# Fitting an antibody to a DUF2442 protein

The surface this antibody covers has three parts: a patch of strands ending in an acidic loop, a short helix beside it, and the protein's C-terminal tail. The target is a DUF2442 domain-containing protein from Candidatus Accumulibacter, and the sequence may be just one domain of it. All structures and binding effects here are computed, and none is measured.

Target: MESVVRVVPKDGYLLELWFNTGDHRLFDARPYLQKGVFTRLQNVALFKQAYVALDTVCWPGDLDIAPETLFDRSTPLQTD

Starting antibody Fv: VH: QVQLQQSGSEMARPGASVKLPCKASGDTFSIHSYHWVKQRHGHGPEWIGNIVPVFEVTNYAEKFKNKVTLTVDRSSRTVYMHLSRLTSEDSAVYYCTRDSYSMALYYWGQGTSLTVSS VL: DILMTQTPLSLPVSLGDQASISCRSSQNLQLGNGQAFVEWYLQRPGQSPKLLIYKASNRASGVPDRFSGSGSGTDFTLKISRVEAEDLGIYYCFQDYSLPYTFGGGTKLEIK

Co-folded model of the target and the binder:
Amino acid sequence: MESVVRVVPKDGYLLELWFNTGDHRLFDARPYLQKGVFTRLQNVALFKQAYVALDTVCWPGDLDIAPETLFDRSTPLQTD
Amino acid sequence: QVQLQQSGSEMARPGASVKLPCKASGDTFSIHSYHWVKQRHGHGPEWIGNIVPVFEVTNYAEKFKNKVTLTVDRSSRTVYMHLSRLTSEDSAVYYCTRDSYSMALYYWGQGTSLTVSS
Amino acid sequence: DILMTQTPLSLPVSLGDQASISCRSSQNLQLGNGQAFVEWYLQRPGQSPKLLIYKASNRASGVPDRFSGSGSGTDFTLKISRVEAEDLGIYYCFQDYSLPYTFGGGTKLEIK
Repeated sequence: MESVVRVVPKDGYLLELWFNTGDHRLFDARPYLQKGVFTRLQNVALFKQAYVALDTVCWPGDLDIAPETLFDRSTPLQTD
Repeated sequence: QVQLQQSGSEMARPGASVKLPCKASGDTFSIHSYHWVKQRHGHGPEWIGNIVPVFEVTNYAEKFKNKVTLTVDRSSRTVYMHLSRLTSEDSAVYYCTRDSYSMALYYWGQGTSLTVSS
Repeated sequence: DILMTQTPLSLPVSLGDQASISCRSSQNLQLGNGQAFVEWYLQRPGQSPKLLIYKASNRASGVPDRFSGSGSGTDFTLKISRVEAEDLGIYYCFQDYSLPYTFGGGTKLEIK
């Protein structure tokens, strides 16, 4: 099962993700920020507080996204 | 060795449009946030807006929404700021700047001096 | 829009003096975990701004330890323990707490 080992939150509500598998991926969080308690993450400062806990990405206030969602909905990071 | 290369000077007439380039090198291009900052002579800087190339996500300060459009050419690793319907109030130095992970507005171009005059 | 108010507008000093520059925001810039979204920049004459302090208190790479930032909530301070000639210029605070991002009006550090 893929687990997140490092996250870097970026402008545009993007997450740069590293998984235990060695995968380096980019996740677009914008679709998830329109739903329920996740609307709080529309505050850019709060969104940029993303951290790794419980093998996934978490935010203050007990918000998290399942690691399966992060992996399945992200894209491999490509160099220009 | 991240570098943001801007043109040094641009001249334009009132009512015209101009397109200011910011060419990025030394790092990946598409996943970073590129910001533009206006600074009129003798004044403090003003944040104009930003673009993230990978999804072309843009944000603009309200003051600039009808003046500025940000675009990107990924093949040339260049961000463009389009300024329309120029007036003398648009004469300023325009900086291109990029974040560095948790450090906002860390890398700066040398700025483009735009002069709008008849 | 978050207003960033800097004081003083001008700060005359002698070389070697301690300098203190204040920035007050119209809204809280600090999250519950203590992190505040305030940066400090120095702009020397004829140059681009240079990042000195990010997240209120962290020195950017290559910034001398005579620069320190502090503050919480809506009140933030930049201190220079011993002013050197290369420190002269205009200091700006900046918030990246919420869009649109905004700068303070500036504080000119200059020789008496």

HC and LC mark heavy- and light-chain residues, numbered sequentially along each chain, and residues without a prefix belong to the target. At the outset, both chains meet at D11 in the loop. The HC also covers the strands and tail, while the LC lies against the helix around A45. Each step changes the baseline, meaning the best design so far, and is compared with it.

## Step 1: HC I31W and LC D96L

HC I31, in CDR-H1, rests on K10 and L77, while LC D96, in CDR-L3, only grazes V44. With tryptophan and leucine in their places, the design ranks about the same, so neither is kept.

The tryptophan spreads across E16, H24, L26 and L77, hydrogen-bonding to E16 and, through backbone, to K10. The leucine makes a backbone hydrogen bond with K48. Some packing on D11 disappears, which may offset these gains.

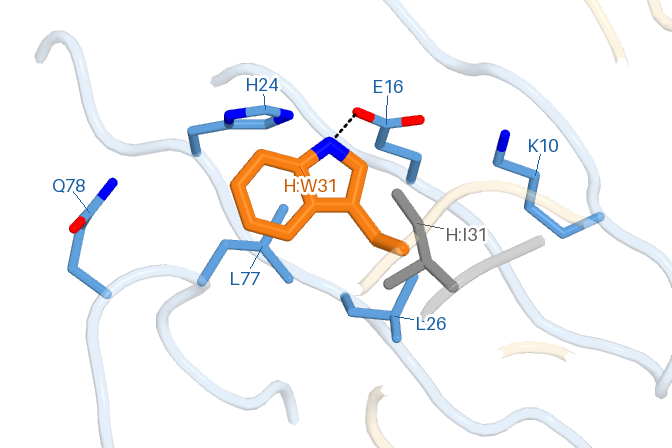
HC I31W near K10, E16, H24, L26 and L77, with the old side chain in gray, the new one in orange and target residues in blue. Dashes in these pictures mark polar contacts in a single prediction; the text counts only contacts that most of the models share.

## Step 2: HC V52N and LC N33H

In CDR-H2, HC V52 sits against D11, and in CDR-L1, LC N33 hydrogen-bonds to Q49. Swapping in asparagine and histidine is predicted to weaken binding greatly.

The model no longer places the antibody reliably, leaving no contacts to interpret. Either change, or both, could be responsible.

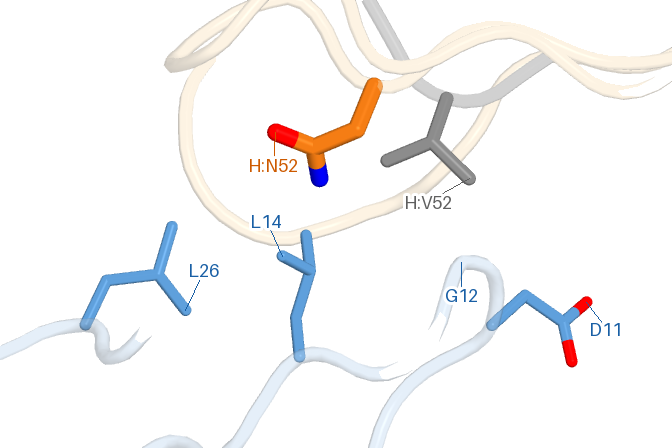
HC V52N with D11, G12, L14 and L26.

## Step 3: LC Y101W

LC Y101, in CDR-L3, hydrogen-bonds to D11. Tryptophan here ranks far worse.

No dependable binding arrangement emerges. Plausibly, the larger ring cannot put a hydrogen-bond donor where the tyrosine holds its hydroxyl.

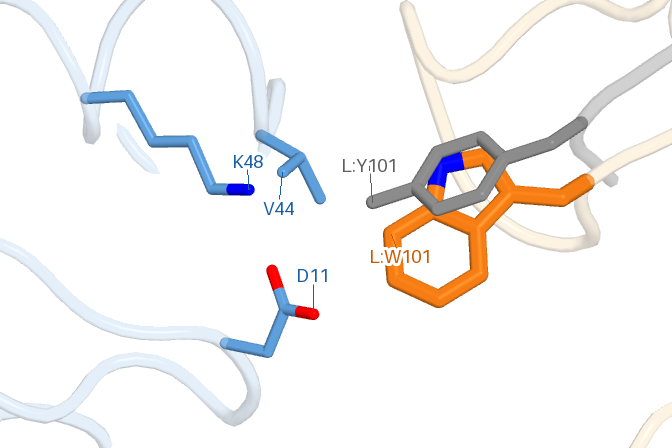
LC Y101W with D11, V44 and K48.

## Step 4: LC F37M

The ring of LC F37, in CDR-L1, lies on A45. A change to methionine brings a large drop in predicted binding.

Again the complex is too uncertain to read. A flexible chain may support the helix less well than a flat, rigid ring.

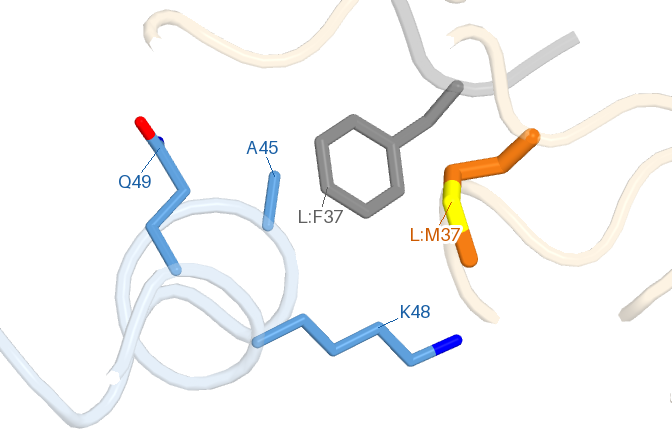
LC F37M with A45, K48 and Q49.

## Step 5: LC S98G

LC S98, in CDR-L3, has no consistent contact with the target. Glycine leaves the ranking essentially unchanged, and the serine stays.

The glycine makes no lasting contact either, suggesting that this side chain contributes little.

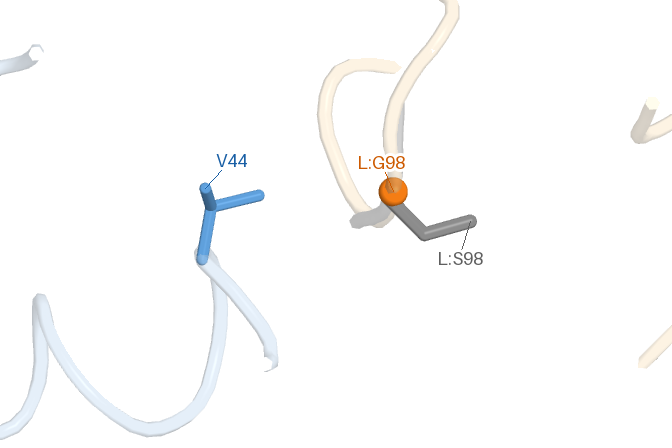
LC S98G near V44.

## Step 6: HC I31Y

This time the isoleucine touching K10 and L77 becomes tyrosine, with no accompanying change. The design ranks worse.

The tyrosine meets E16 and L77 and forms a backbone hydrogen bond with K10, while LC Y101 gains a hydrogen bond to K48. These contacts do not explain the decline.

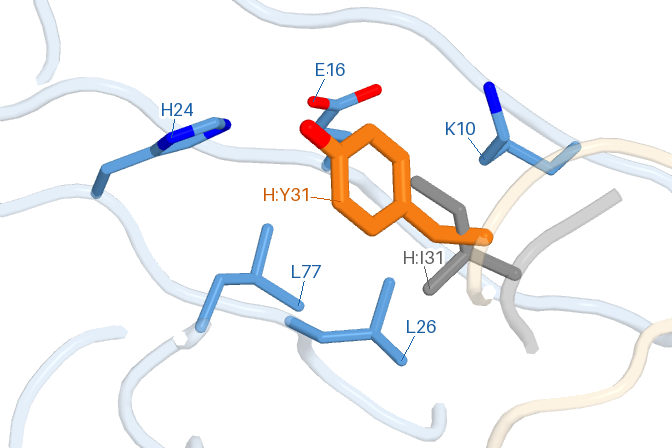
HC I31Y with K10, E16, H24, L26 and L77.

## Step 7: LC Y97W

LC Y97, in CDR-L3, leans on A45, and their backbones share a hydrogen bond. Tryptophan is predicted to weaken binding.

Both interactions survive, so the cause is unclear. The extra bulk finds no new partner.

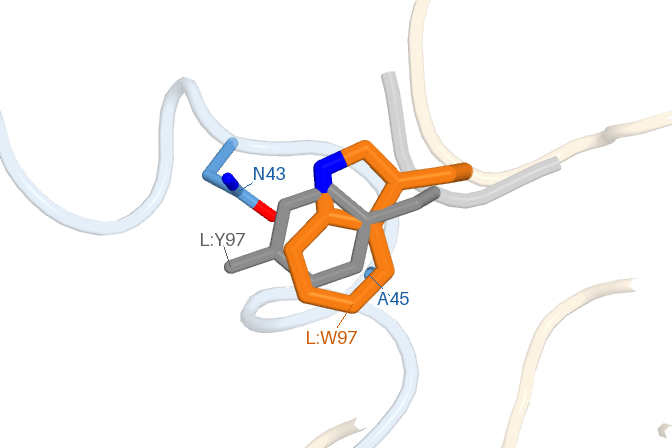
LC Y97W with N43 and A45.

## Step 8: HC F29M

HC F29, in CDR-H1, holds the terminal D80 through packing and a backbone hydrogen bond. With methionine, the design ranks below the baseline.

The new residue loses steady contact with the target. HC S30 also releases D80, and HC N50 loses its hydrogen bond to D11, although HC V57 reaches R30. The ring probably helps shape the loop that catches the tail.

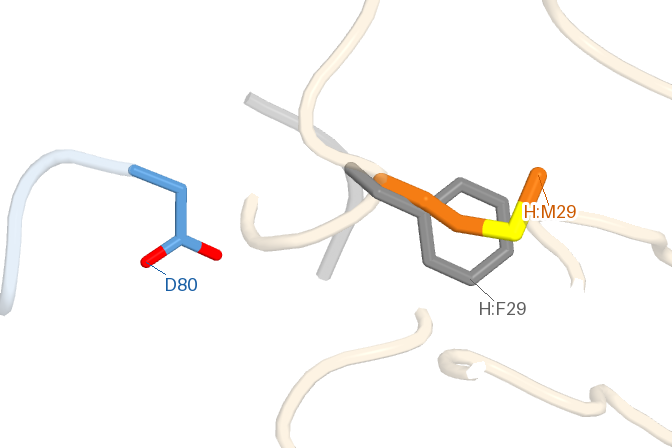
HC F29M with D80.

## Step 9: LC Y97N

The tyrosine that packs on A45 and bonds to its backbone now becomes a small, polar asparagine. This is predicted to strengthen binding, and it becomes the baseline.

The backbone bond persists without the packing. LC F37 extends onto K48 and Q49, and HC Y101 meets R6, while LC Q35 gives up its bond to Q49. The benefit may come from neighbors settling differently.

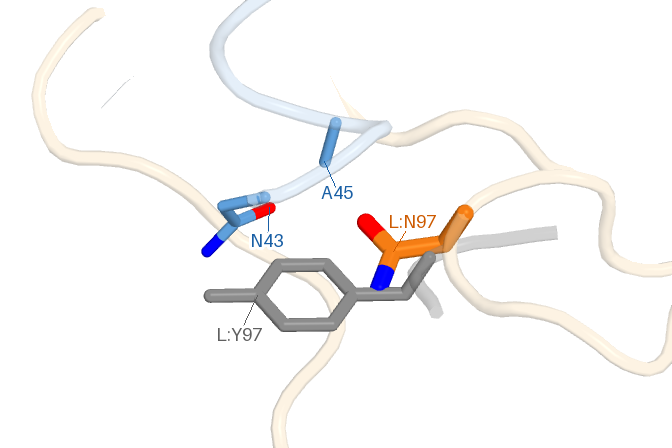
LC Y97N with N43 and A45.

## Step 10: HC V54L and LC N97F

HC V54, in CDR-H2, touches L26, and LC N97 has its backbone bond to A45. Changed to leucine and phenylalanine, the pair ranks far worse.

The leucine still touches L26, and the phenylalanine keeps the bond while covering N43 and A45. HC F55 and HC V57 gain packing, but HC N50 and HC V52 lose D11, and the salt bridge from framework residue HC R77 to D80 breaks. CDR-H2 may have shifted, though neither change can be singled out.

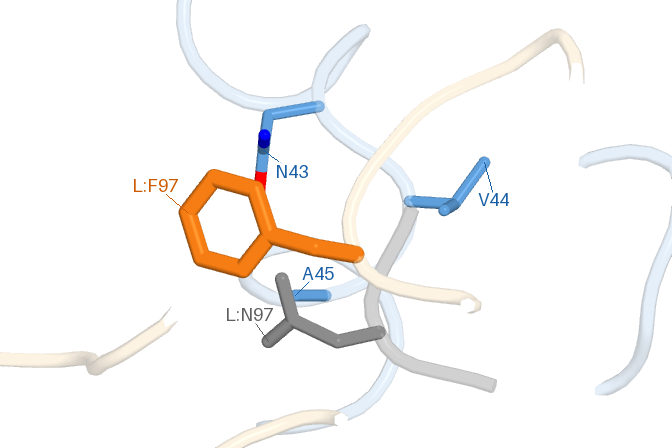
LC N97F with N43, V44 and A45.

## Step 11: HC N50F and HC E56I

Within CDR-H2, HC N50 hydrogen-bonds to D11, whereas HC E56 makes no regular target contact. Phenylalanine and isoleucine together rank better, and both are carried forward.

The ring lies over D11 and G12, and the isoleucine stays off the target. HC F55 gains packing on L26, while HC V52 leaves D11 and LC Y101 loses a bond to K48. Glycine leaves backbone exposed, which could suit a flat ring, but removing a negative charge near an acidic target could also help. The credit belongs to the pair.

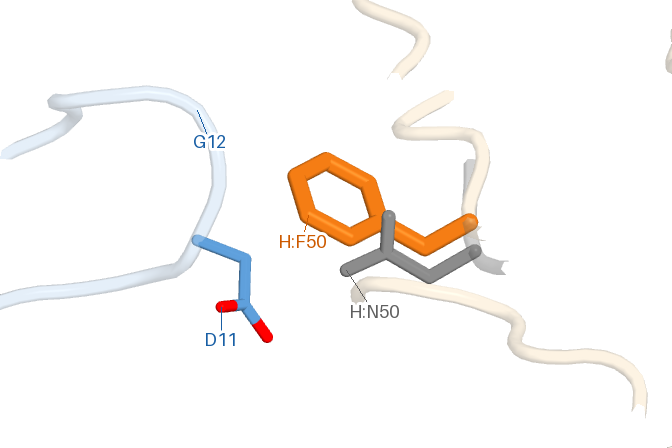
HC N50F with D11 and G12.

## Step 12: LC N97F

LC N97, bonded to the A45 backbone, becomes phenylalanine on its own. Predicted binding holds about level, so asparagine remains.

The ring adds packing on A45, and LC Q35 regains Q49, but contacts with L46, K48 and L77 fall away elsewhere. This looks like an even trade. It also casts suspicion on HC V54L in step 10, although the baseline has since changed.

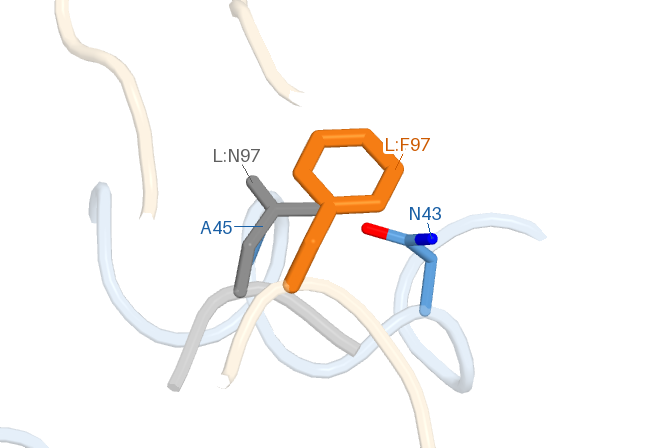
LC N97F with N43 and A45.

## Step 13: HC S33A

HC S33, in CDR-H1, both touches D11 and hydrogen-bonds to it. Alanine ranks about equally and is not adopted.

Packing remains without the hydrogen bond, and LC Y101 adds packing on D11. HC D99 also no longer sits close to that like charge, which may compensate for the lost bond.

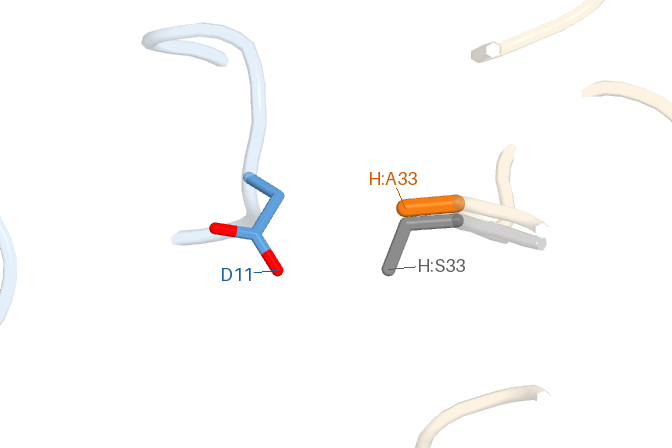
HC S33A with D11.

## Step 14: HC V54F

The valine resting on L26 now becomes phenylalanine. The design ranks better and takes over as the baseline.

The ring keeps L26 and reaches T75 and L77, apparently bridging a largely hydrophobic patch between strand and tail. Leucine in step 10 touched only L26, so reach and shape probably matter more than hydrophobicity alone.

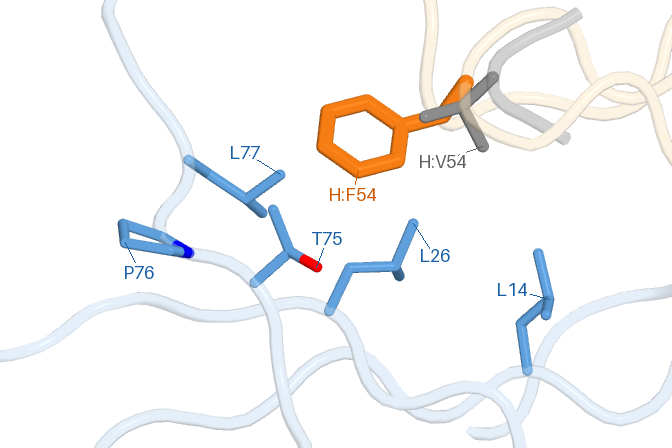
HC V54F with L14, L26, T75, P76 and L77.

## Step 15: LC N97F

With HC F54 in place, phenylalanine again replaces the asparagine bonded to the A45 backbone. The ranking shows no real difference, and the baseline stands.

The ring packs on A45 and preserves that bond. LC L31, LC N33 and LC Q35 engage Q49, while LC F37 and LC D96 let go of K48. The LC seems to exchange one grip on the helix for a comparable one.

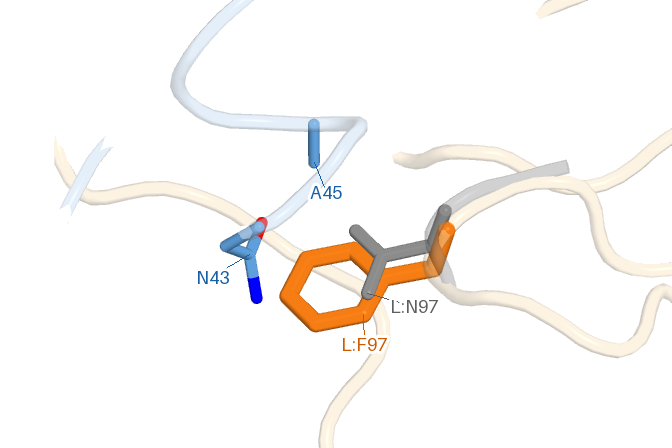
LC N97F with N43 and A45.

## Step 16: HC F50R and LC Y101R

HC F50 covers D11 and G12, and LC Y101 hydrogen-bonds to D11. Turning both into arginine is predicted to weaken binding, so both aromatics stay.

Each arginine forms a salt bridge with D11, and HC V52 and HC M103 add packing nearby, but position 50 no longer covers G12. Burying two positive charges beside one carboxylate may cost more than the bridges return.

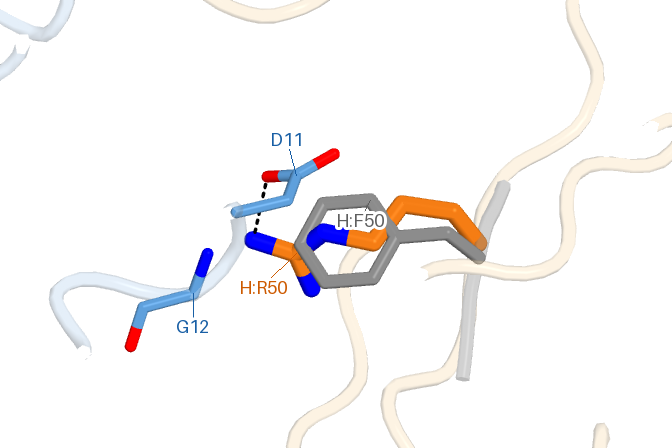
HC F50R with D11 and G12.

## The resulting design

The best design carries LC Y97N, HC N50F, HC E56I and HC V54F. It ranks far better than the start, and its modelled interface is confident.

Final sequence: VH: QVQLQQSGSEMARPGASVKLPCKASGDTFSIHSYHWVKQRHGHGPEWIGFIVPFFIVTNYAEKFKNKVTLTVDRSSRTVYMHLSRLTSEDSAVYYCTRDSYSMALYYWGQGTSLTVSS VL: DILMTQTPLSLPVSLGDQASISCRSSQNLQLGNGQAFVEWYLQRPGQSPKLLIYKASNRASGVPDRFSGSGSGTDFTLKISRVEAEDLGIYYCFQDNSLPYTFGGGTKLEIK

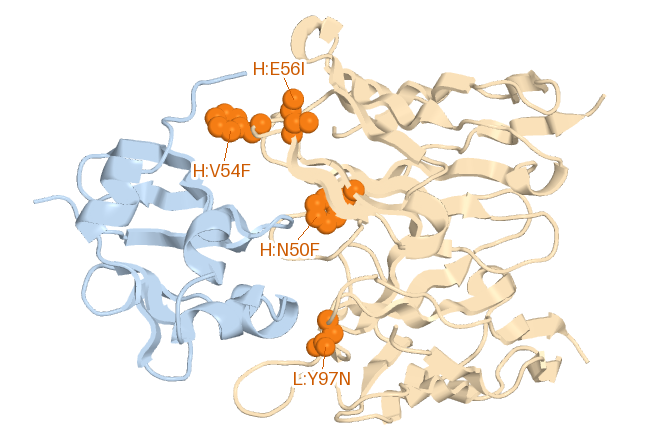
The whole final complex, with the target in pale blue, the binder in pale orange and side chains that differ from the start as orange spheres.

## What this target wants

Around D11, the predictions favor neutral hydrogen-bond donors, HC H35 and LC Y101, with HC F50 covering the loop, though that ring arrives only alongside HC I56. The hydroxyl of HC S33 appears dispensable.

The strand patch at L14 and L26 suits hydrophobic side chains at HC 52, 54, 55 and 57, notably a phenylalanine at 54 that reaches T75 and L77. HC F29 and the positively charged HC R77 hold the tail at D80.

On the helix, the models favor the ring of LC F37, with LC L99 against V44 and LC D96 paired with K48. LC 97 bonds to A45 through its backbone, and asparagine and phenylalanine serve about equally there.

The predictions argue against methionine at HC 29 or LC 37, tryptophan at LC 97 or LC 101, tyrosine at HC 31, paired arginines around D11, and the combinations of HC V52N with LC N33H and HC V54L with LC N97F. Extra contacts alone do not reliably improve predicted binding.